Student: How does an antibody grip a mostly helical surface where acidic side chains lie among leucines and aromatic rings? Carboxylates are costly to bury without partners, while nonpolar groups favor being covered. The target is a MafI family immunity protein from Enterobacterales, and the binder is an antibody Fv, numbered sequentially along each chain.

Target sequence: MFAERIISFGRKLNGKLDQGLLDGALDYIKFNEEPLALEILCDHICEYDINVSQAEYDEVIELAKDMGFDINDAPYKHMKDLVI

Starting Fv: VH: EVQLVESGGGLVQPGKSLKLSCEASGFKLDYFRMHWVRQAPGRGLESVAYIRHSERRIKYADAVKGRFTVSRDNAKNLLFLQMNILKSEDTAMYYCARLHPPLDYWGQGTMVTVSS VL: DIQMTQSPSSLPASLGDRVTINCQASQDISKNINWYQQKPGKAPKLLIYYASKLADGVPSRFSGSGSGRDSSFTISSLESEDIGSYYCQQDRGYLVTFGPGTKLEIK

Modelled complex:
Amino acid sequence: MFAERIISFGRKLNGKLDQGLLDGALDYIKFNEEPLALEILCDHICEYDINVSQAEYDEVIELAKDMGFDINDAPYKHMKDLVI
Amino acid sequence: EVQLVESGGGLVQPGKSLKLSCEASGFKLDYFRMHWVRQAPGRGLESVAYIRHSERRIKYADAVKGRFTVSRDNAKNLLFLQMNILKSEDTAMYYCARLHPPLDYWGQGTMVTVSS
Amino acid sequence: DIQMTQSPSSLPASLGDRVTINCQASQDISKNINWYQQKPGKAPKLLIYYASKLADGVPSRFSGSGSGRDSSFTISSLESEDIGSYYCQQDRGYLVTFGPGTKLEIK
């Protein structure tokens, strides 16, 4: 299920993204709002310029694709600029 | 500095149309989801429309479905609200707001008055 | 859709008072609740997000709490600049909804 993958990705942002913002995004999963949870998490990454590894980027892009997001749309298209 | 500036409000007769604009500065609009929120004189805040970073997902309040259309031009940093078949109950100050749960930045609003 | 209620609707208070405003949702919204201040003639301003987090630049006299259906907002010691209307807002799902507002007045 996508919920576990979103949570797993989100935990990799511990210490990089404000904990309140991270918890708030992941909290939507318990309301069966998995698309919203991933959207918000990626919006936070872009707004706060959170650097990600190539592996983290690949993971979230595959997750977005599998969930039916268009990775050529924001926020996903902007996330490649944050890879270190 | 983040700024949002609404325009296009005015006095309009019932049944007519009006198009509002919101110009964003200090940030890239295509990084953010946006909301239109309205407030009737002396009344509370009411959500009108939600739009993603593109026009691929849009949600409307029930009161405006089928009459209002939200759109955006990310290259120009502009958000729009096309309001058709206006009713007296649409009289309100209209705000655009940056949706980053929460709505963290708001414009100053543009007033729409629907009156005979 | 999630209906929000808010009490009291009008709140006269004296400078230095502790002020509390309550908000209730029609269904469980967890901690997905935010609080806004609106001064007369101005746009709303975010004060509290995710139930209890202060927005940037917001004085520490403002606080929030709650989870599930019930939440509250508190000003620990009212100052004259705090006059205005206060709104709770849920952000579960895509389209947000607001409480009807509380008008805070200095008596």

Tutor: Every structure and outcome here comes from a computed model of the interface, and none is confirmed by experiment. Each trial is compared with the parent sequence, meaning the best design up to that point.

Student: What does heavy-chain p.Tyr31Thr do in CDR-H1?

Tutor: It is predicted to bind better, and becomes the parent sequence. Tyrosine lies against target Cys46 and His78, while threonine keeps only His78. Heavy-chain His100 loses its contacts with target Glu47, but heavy-chain Asp104 also leaves that like charge behind, so reduced repulsion may contribute.

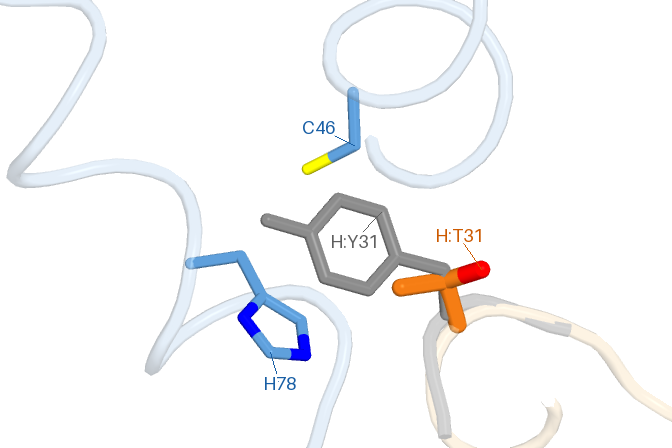
Heavy-chain p.Tyr31Thr is shown with the old side chain gray, the new one orange, and target Cys46 and His78 blue. Here and below, any dashes link polar atoms that lie close in one sampled model; the discussion ignores those that don't recur across predictions.

Student: What about heavy-chain p.Arg33Pro/light-chain p.Tyr50Lys?

Tutor: Predicted affinity falls sharply, and the pair is dropped. In the parent sequence, CDR-H1 Arg33 forms a salt bridge with target Asp43, and CDR-L2 Tyr50 covers target Gly20, Asp23 and Gly24 while hydrogen-bonding to Asp27. The variant cannot be placed reliably, and either mutation could be responsible.

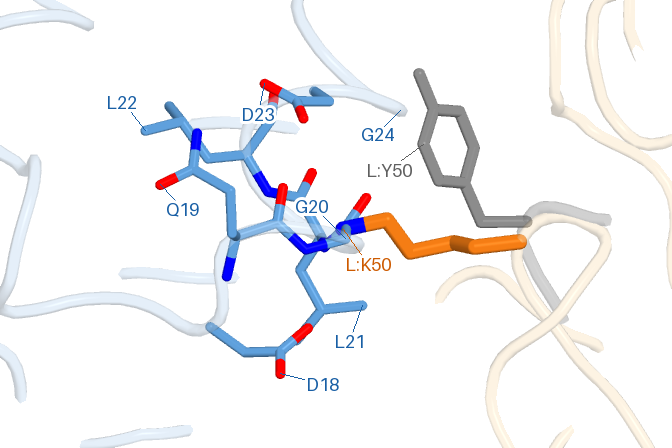
Light-chain p.Tyr50Lys is overlaid on the earlier pose, near target Gly20, Asp23 and Gly24.

Student: And light-chain p.Ser30Thr/p.Arg92Val, in CDR-L1 and CDR-L3?

Tutor: The pair is expected to hurt, so neither stays. Both positions still touch target Phe31, and threonine preserves the hydrogen bond to target Asp27. These contacts do not explain the loss, though removing a positive charge near an acidic surface might.

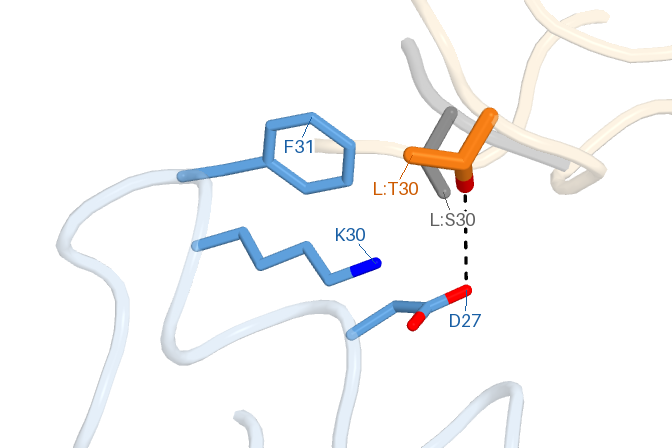
Light-chain p.Ser30Thr appears with target Asp27, Lys30 and Phe31.

Student: How does heavy-chain p.Thr31Ala fare?

Tutor: It is predicted to bind worse, and threonine stays. Alanine may be too short to rest against target His78 as threonine does, but the modelled arrangement is too uncertain to tell.

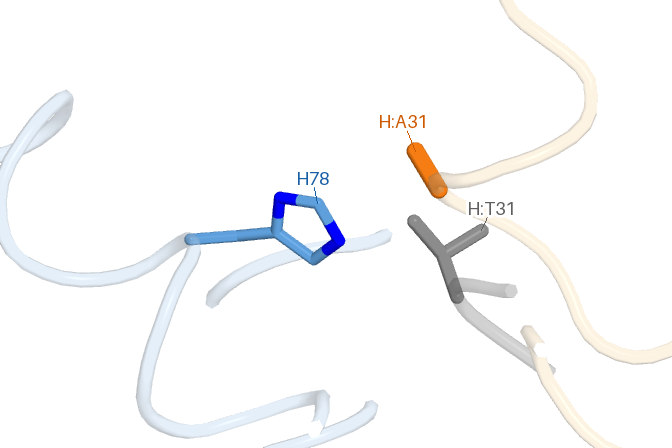
Heavy-chain p.Thr31Ala is drawn beside target His78.

Student: What happens with light-chain p.Gly93Tyr in CDR-L3?

Tutor: It is computed to be strongly unfavorable and is discarded. Glycine only grazes target Tyr28 and Leu36, and the variant has no dependable binding geometry. Perhaps the large ring does not fit here.

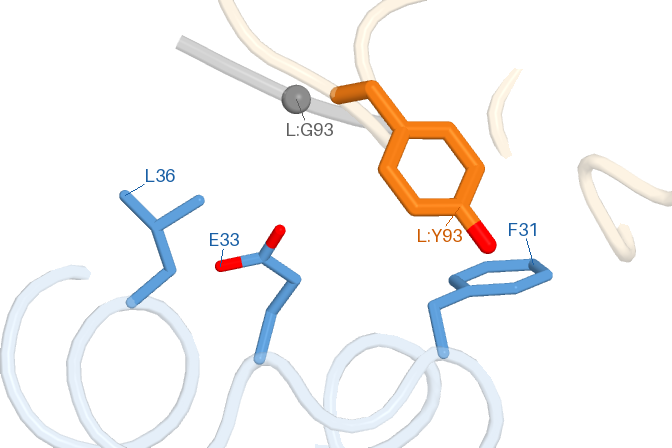
Light-chain p.Gly93Tyr is superimposed on the earlier pose, with target Phe31, Glu33 and Leu36.

Student: And heavy-chain p.Pro101Gly in CDR-H3?

Tutor: Predicted affinity rises greatly, and the mutation joins the parent sequence. Proline rests on target Ile40, whereas the glycine backbone hydrogen-bonds to target Glu47. New salt bridges link heavy-chain Arg33 to target Glu47 and heavy-chain Arg52 to target Asp43, although heavy-chain Asp30 loses its bridge to target Lys77. Glycine has the amide hydrogen and flexibility that proline lacks, which plausibly lets the loops settle against the acidic helix.

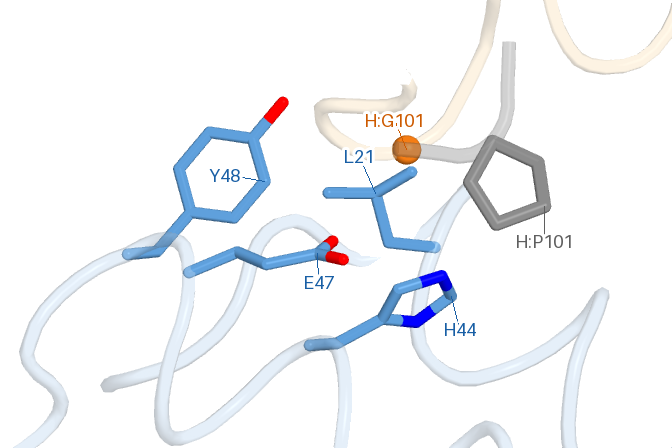
Heavy-chain p.Pro101Gly is shown near target His44, Glu47 and Tyr48, with the old binder laid onto the new pose.

Student: What about its neighbor, heavy-chain p.Pro102Ala?

Tutor: It is predicted to bind far worse, so proline remains. Proline merely brushes target Leu21, and alanine has no lasting contact. However, heavy-chain Gly101 loses its bond to target Glu47, and heavy-chain Arg52 its bridge to target Glu39. This proline probably holds the loop in shape.

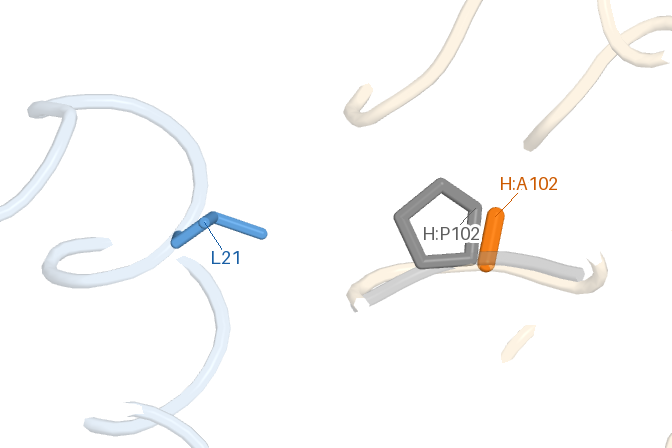
Heavy-chain p.Pro102Ala appears beside target Leu21.

Student: What does heavy-chain p.Arg56Lys do in CDR-H2?

Tutor: Predicted affinity is about unchanged, and the parent sequence keeps arginine. Both side chains lie against target Asp73, with lysine adding a salt bridge. Either cation seems to suit this acidic loop.

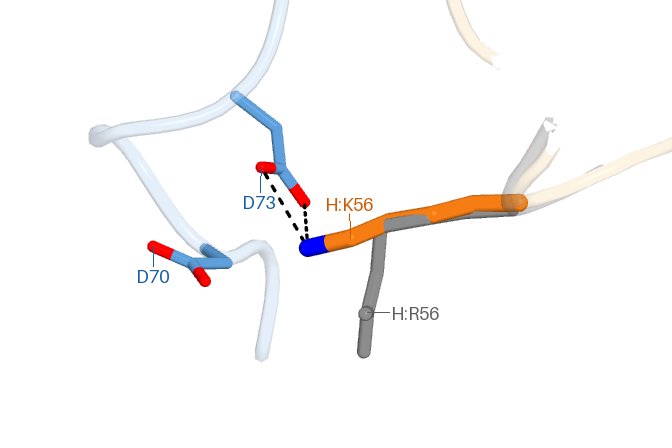
Heavy-chain p.Arg56Lys is drawn with target Asp70 and Asp73.

Student: How does heavy-chain p.Thr31Ala fare now that the same chain carries Gly101?

Tutor: It is again expected to reduce affinity and is set aside. Threonine's packing against target His78 gives way to a faint touch on target Glu47. Hydrogen bonds also vanish between heavy-chain Gly101 and target Glu47, and between light-chain Asn32 and target Asp27, suggesting a wider shift.

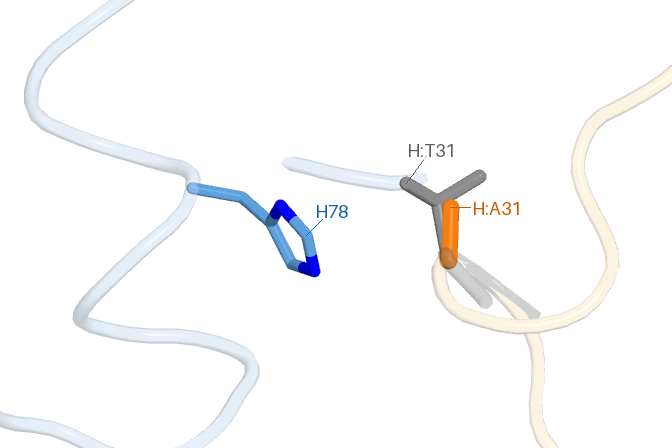
Heavy-chain p.Thr31Ala is shown next to target His78.

Student: And heavy-chain p.His53Met in CDR-H2?

Tutor: It is computed to be unfavorable, so histidine stays. Histidine sits against target Ala74, while methionine also reaches target Asp43, Cys46, Glu47 and Pro75. Yet heavy-chain Gly101 loses its bond to Glu47. Crowding carboxylates with a nonpolar side chain may cost more than the added packing returns.

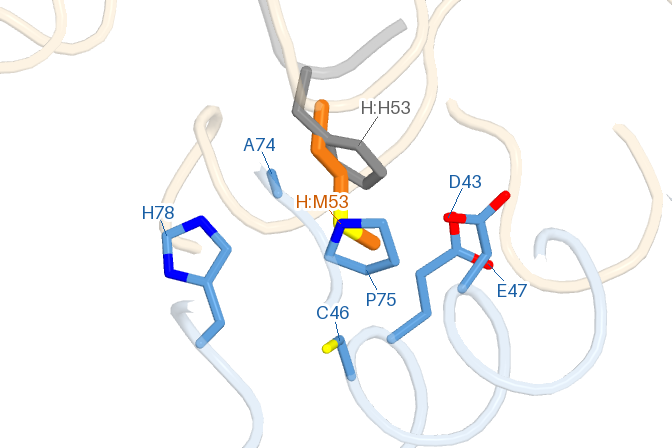
Heavy-chain p.His53Met appears among target Asp43, Cys46, Glu47, Ala74 and Pro75.

Student: What follows from heavy-chain p.Gly101Ser?

Tutor: Predicted affinity falls steeply, and glycine is retained. Serine just skims target His44. The backbone bond to target Glu47 disappears, as does the bond from heavy-chain His100 to the Glu47 backbone. Serine also has an amide hydrogen, so glycine's advantage probably involves its small size or the backbone angles it allows.

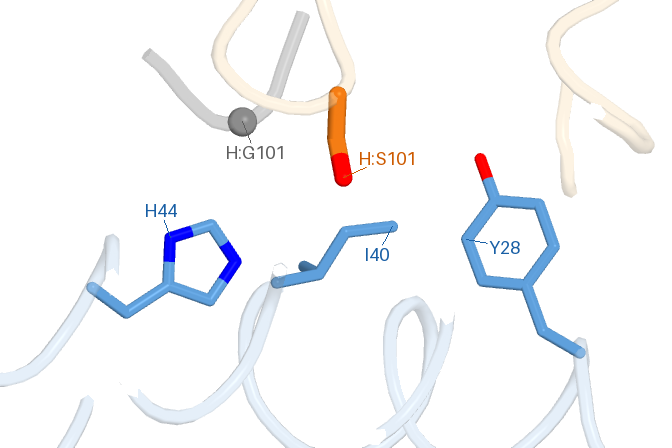
Heavy-chain p.Gly101Ser is shown near target Tyr28, Ile40 and His44, with the old binder overlaid on the new pose.

Student: What about heavy-chain p.Thr31Ala/light-chain p.Asn32Leu?

Tutor: The pair is expected to enhance affinity, and both mutations enter the parent sequence. Alanine makes only glancing contact with target Glu47 and His78. In CDR-L1, asparagine's hydrogen bond to target Asp27 is exchanged for leucine packing against target Gly24, Tyr28 and Phe31. Since the alanine alone is predicted to hurt in this background, the gain points to leucine, whose hydrocarbon likely suits that aromatic patch.

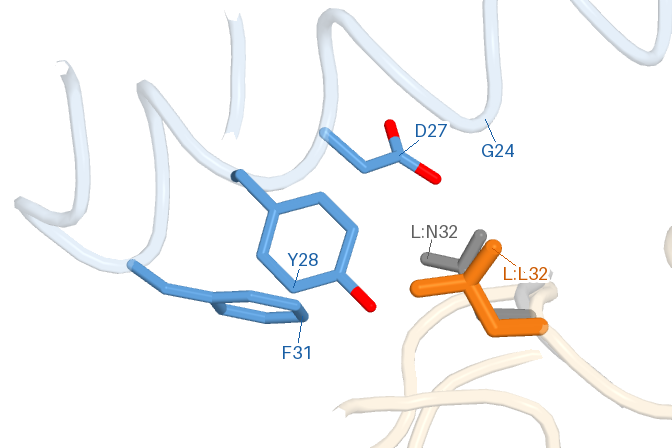
Light-chain p.Asn32Leu is drawn with target Gly24, Asp27, Tyr28 and Phe31.

Student: And heavy-chain p.Leu103His/light-chain p.Tyr94Met?

Tutor: This variant is predicted to bind worse and is not kept. In CDR-H3, leucine has no stable target contact, and histidine only grazes target Tyr48. In CDR-L3, methionine covers target Leu36 less well than tyrosine does. Heavy-chain His100 also loses its hold on target Glu47. This trial cannot divide the blame.

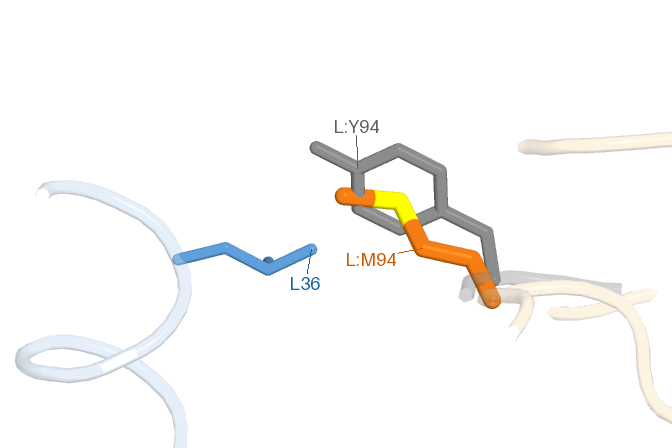
Light-chain p.Tyr94Met appears beside target Leu36.

Student: What does light-chain p.Gly93Ser do?

Tutor: It is computed to be roughly neutral, and glycine stays. The backbone hydrogen bond that glycine now makes to target Tyr28 is lost, and target Phe31 contacts light-chain Asp28 instead of light-chain Leu32. The position seems to tolerate a small side chain.

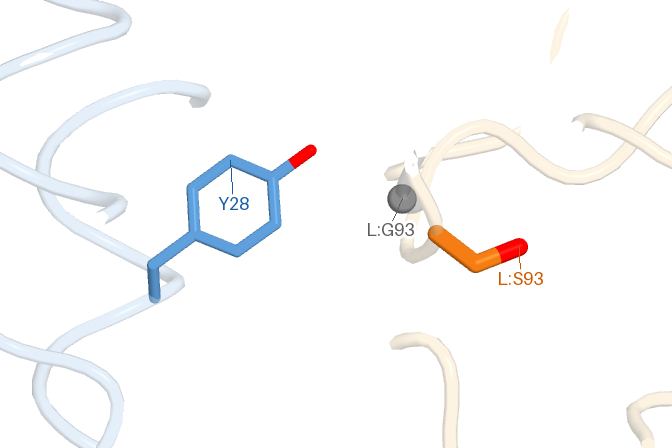
Light-chain p.Gly93Ser is shown with target Tyr28.

Student: How about heavy-chain p.Ser54Asp/p.Pro102Ala?

Tutor: Predicted affinity falls, and both are dropped. Neither serine nor aspartate at this CDR-H2 position engages the target consistently. Alanine gives up proline's light touch on target Leu21, and the heavy-chain Gly101 backbone switches from target Glu47 to Tyr48. An altered loop or the added negative charge could be responsible.

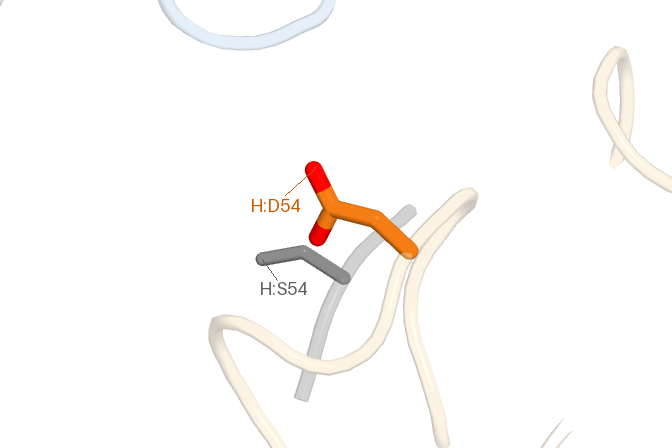
Heavy-chain p.Ser54Asp is shown with no target residue near enough to draw.

Student: What does heavy-chain p.Leu103His do alone?

Tutor: It is expected to hurt, so leucine stays. Histidine gains a marginal contact with target Tyr48, while heavy-chain His100 loses its packing on target Glu47 and Tyr48 and its bond to the Glu47 backbone. Leucine may support the loop without itself engaging the target.

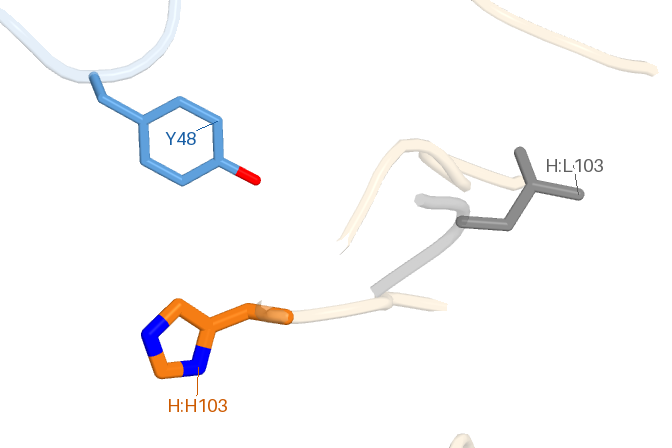
Heavy-chain p.Leu103His appears near target Tyr48, with the old binder placed on the new pose.

Student: And heavy-chain p.Pro102Ala alone, in this parent sequence?

Tutor: It is predicted to bind worse and is rejected. The faint contact with target Leu21 goes, and heavy-chain Gly101 again trades target Glu47 for Tyr48. That switch therefore does not need heavy-chain Asp54, which supports a shaping role for proline.

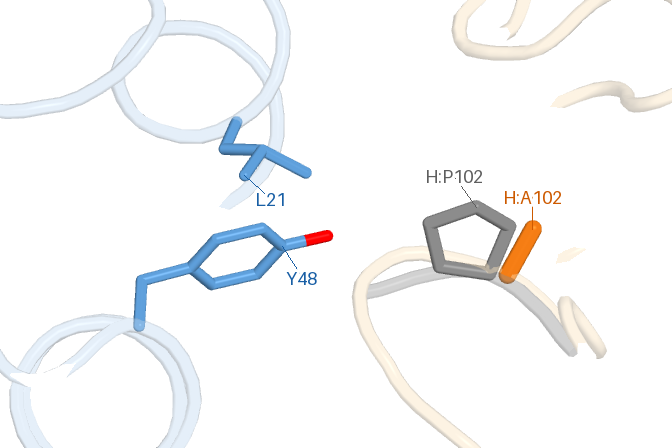
Heavy-chain p.Pro102Ala is drawn with target Leu21 and Tyr48.

Student: Which design comes out best overall?

Tutor: The one carrying heavy-chain p.Tyr31Ala/p.Pro101Gly and light-chain p.Asn32Leu relative to the start. It is predicted to bind far better than the starting Fv, with a confidently modelled interface.

Final Fv: VH: EVQLVESGGGLVQPGKSLKLSCEASGFKLDAFRMHWVRQAPGRGLESVAYIRHSERRIKYADAVKGRFTVSRDNAKNLLFLQMNILKSEDTAMYYCARLHGPLDYWGQGTMVTVSS VL: DIQMTQSPSSLPASLGDRVTINCQASQDISKLINWYQQKPGKAPKLLIYYASKLADGVPSRFSGSGSGRDSSFTISSLESEDIGSYYCQQDRGYLVTFGPGTKLEIK

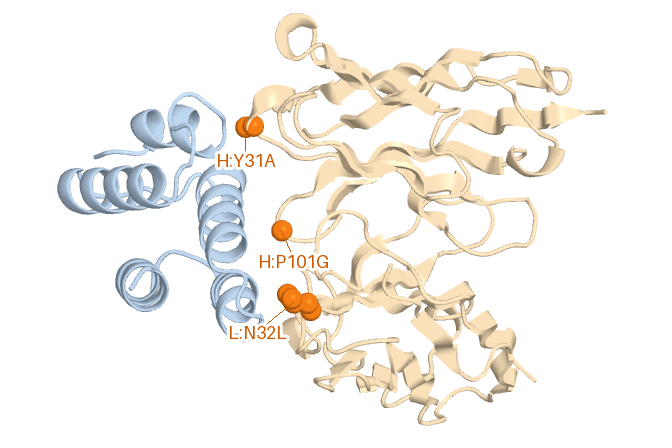
The whole final complex shows the target in pale blue and the binder in pale orange, with side chains that differ from the start as orange spheres.

Student: So what does this target want from a binder?

Tutor: The predictions favor positive charge facing the acids. Heavy-chain Arg33, Arg52 and Arg57 together pair with target Glu39, Asp43 and Glu47. Heavy-chain Arg56, where lysine also serves, meets target Asp70 and Asp73.

For the less polar surface, they favor hydrophobic or aromatic light-chain residues: Leu32 against target Tyr28 and Phe31, Tyr49 on target Leu21, Tyr50 over target Gly20 and Gly24, and Tyr94 on target Leu36. The hydroxyl-bearing light-chain Ser30 and Tyr50 give target Asp27 hydrogen-bond partners.

In the heavy-chain CDR-H3, they favor His100 and Gly101 against target Glu47 and Tyr48, apparently braced by Pro102 and Leu103. At heavy-chain position 31, threonine outranks both tyrosine and alanine in single mutations, although it is untested alongside light-chain Leu32.

The predictions argue against proline or serine at heavy-chain 101, methionine at heavy-chain 53, a large ring at light-chain 93, and treating heavy-chain Pro102 or Leu103 as expendable because they hardly meet the target.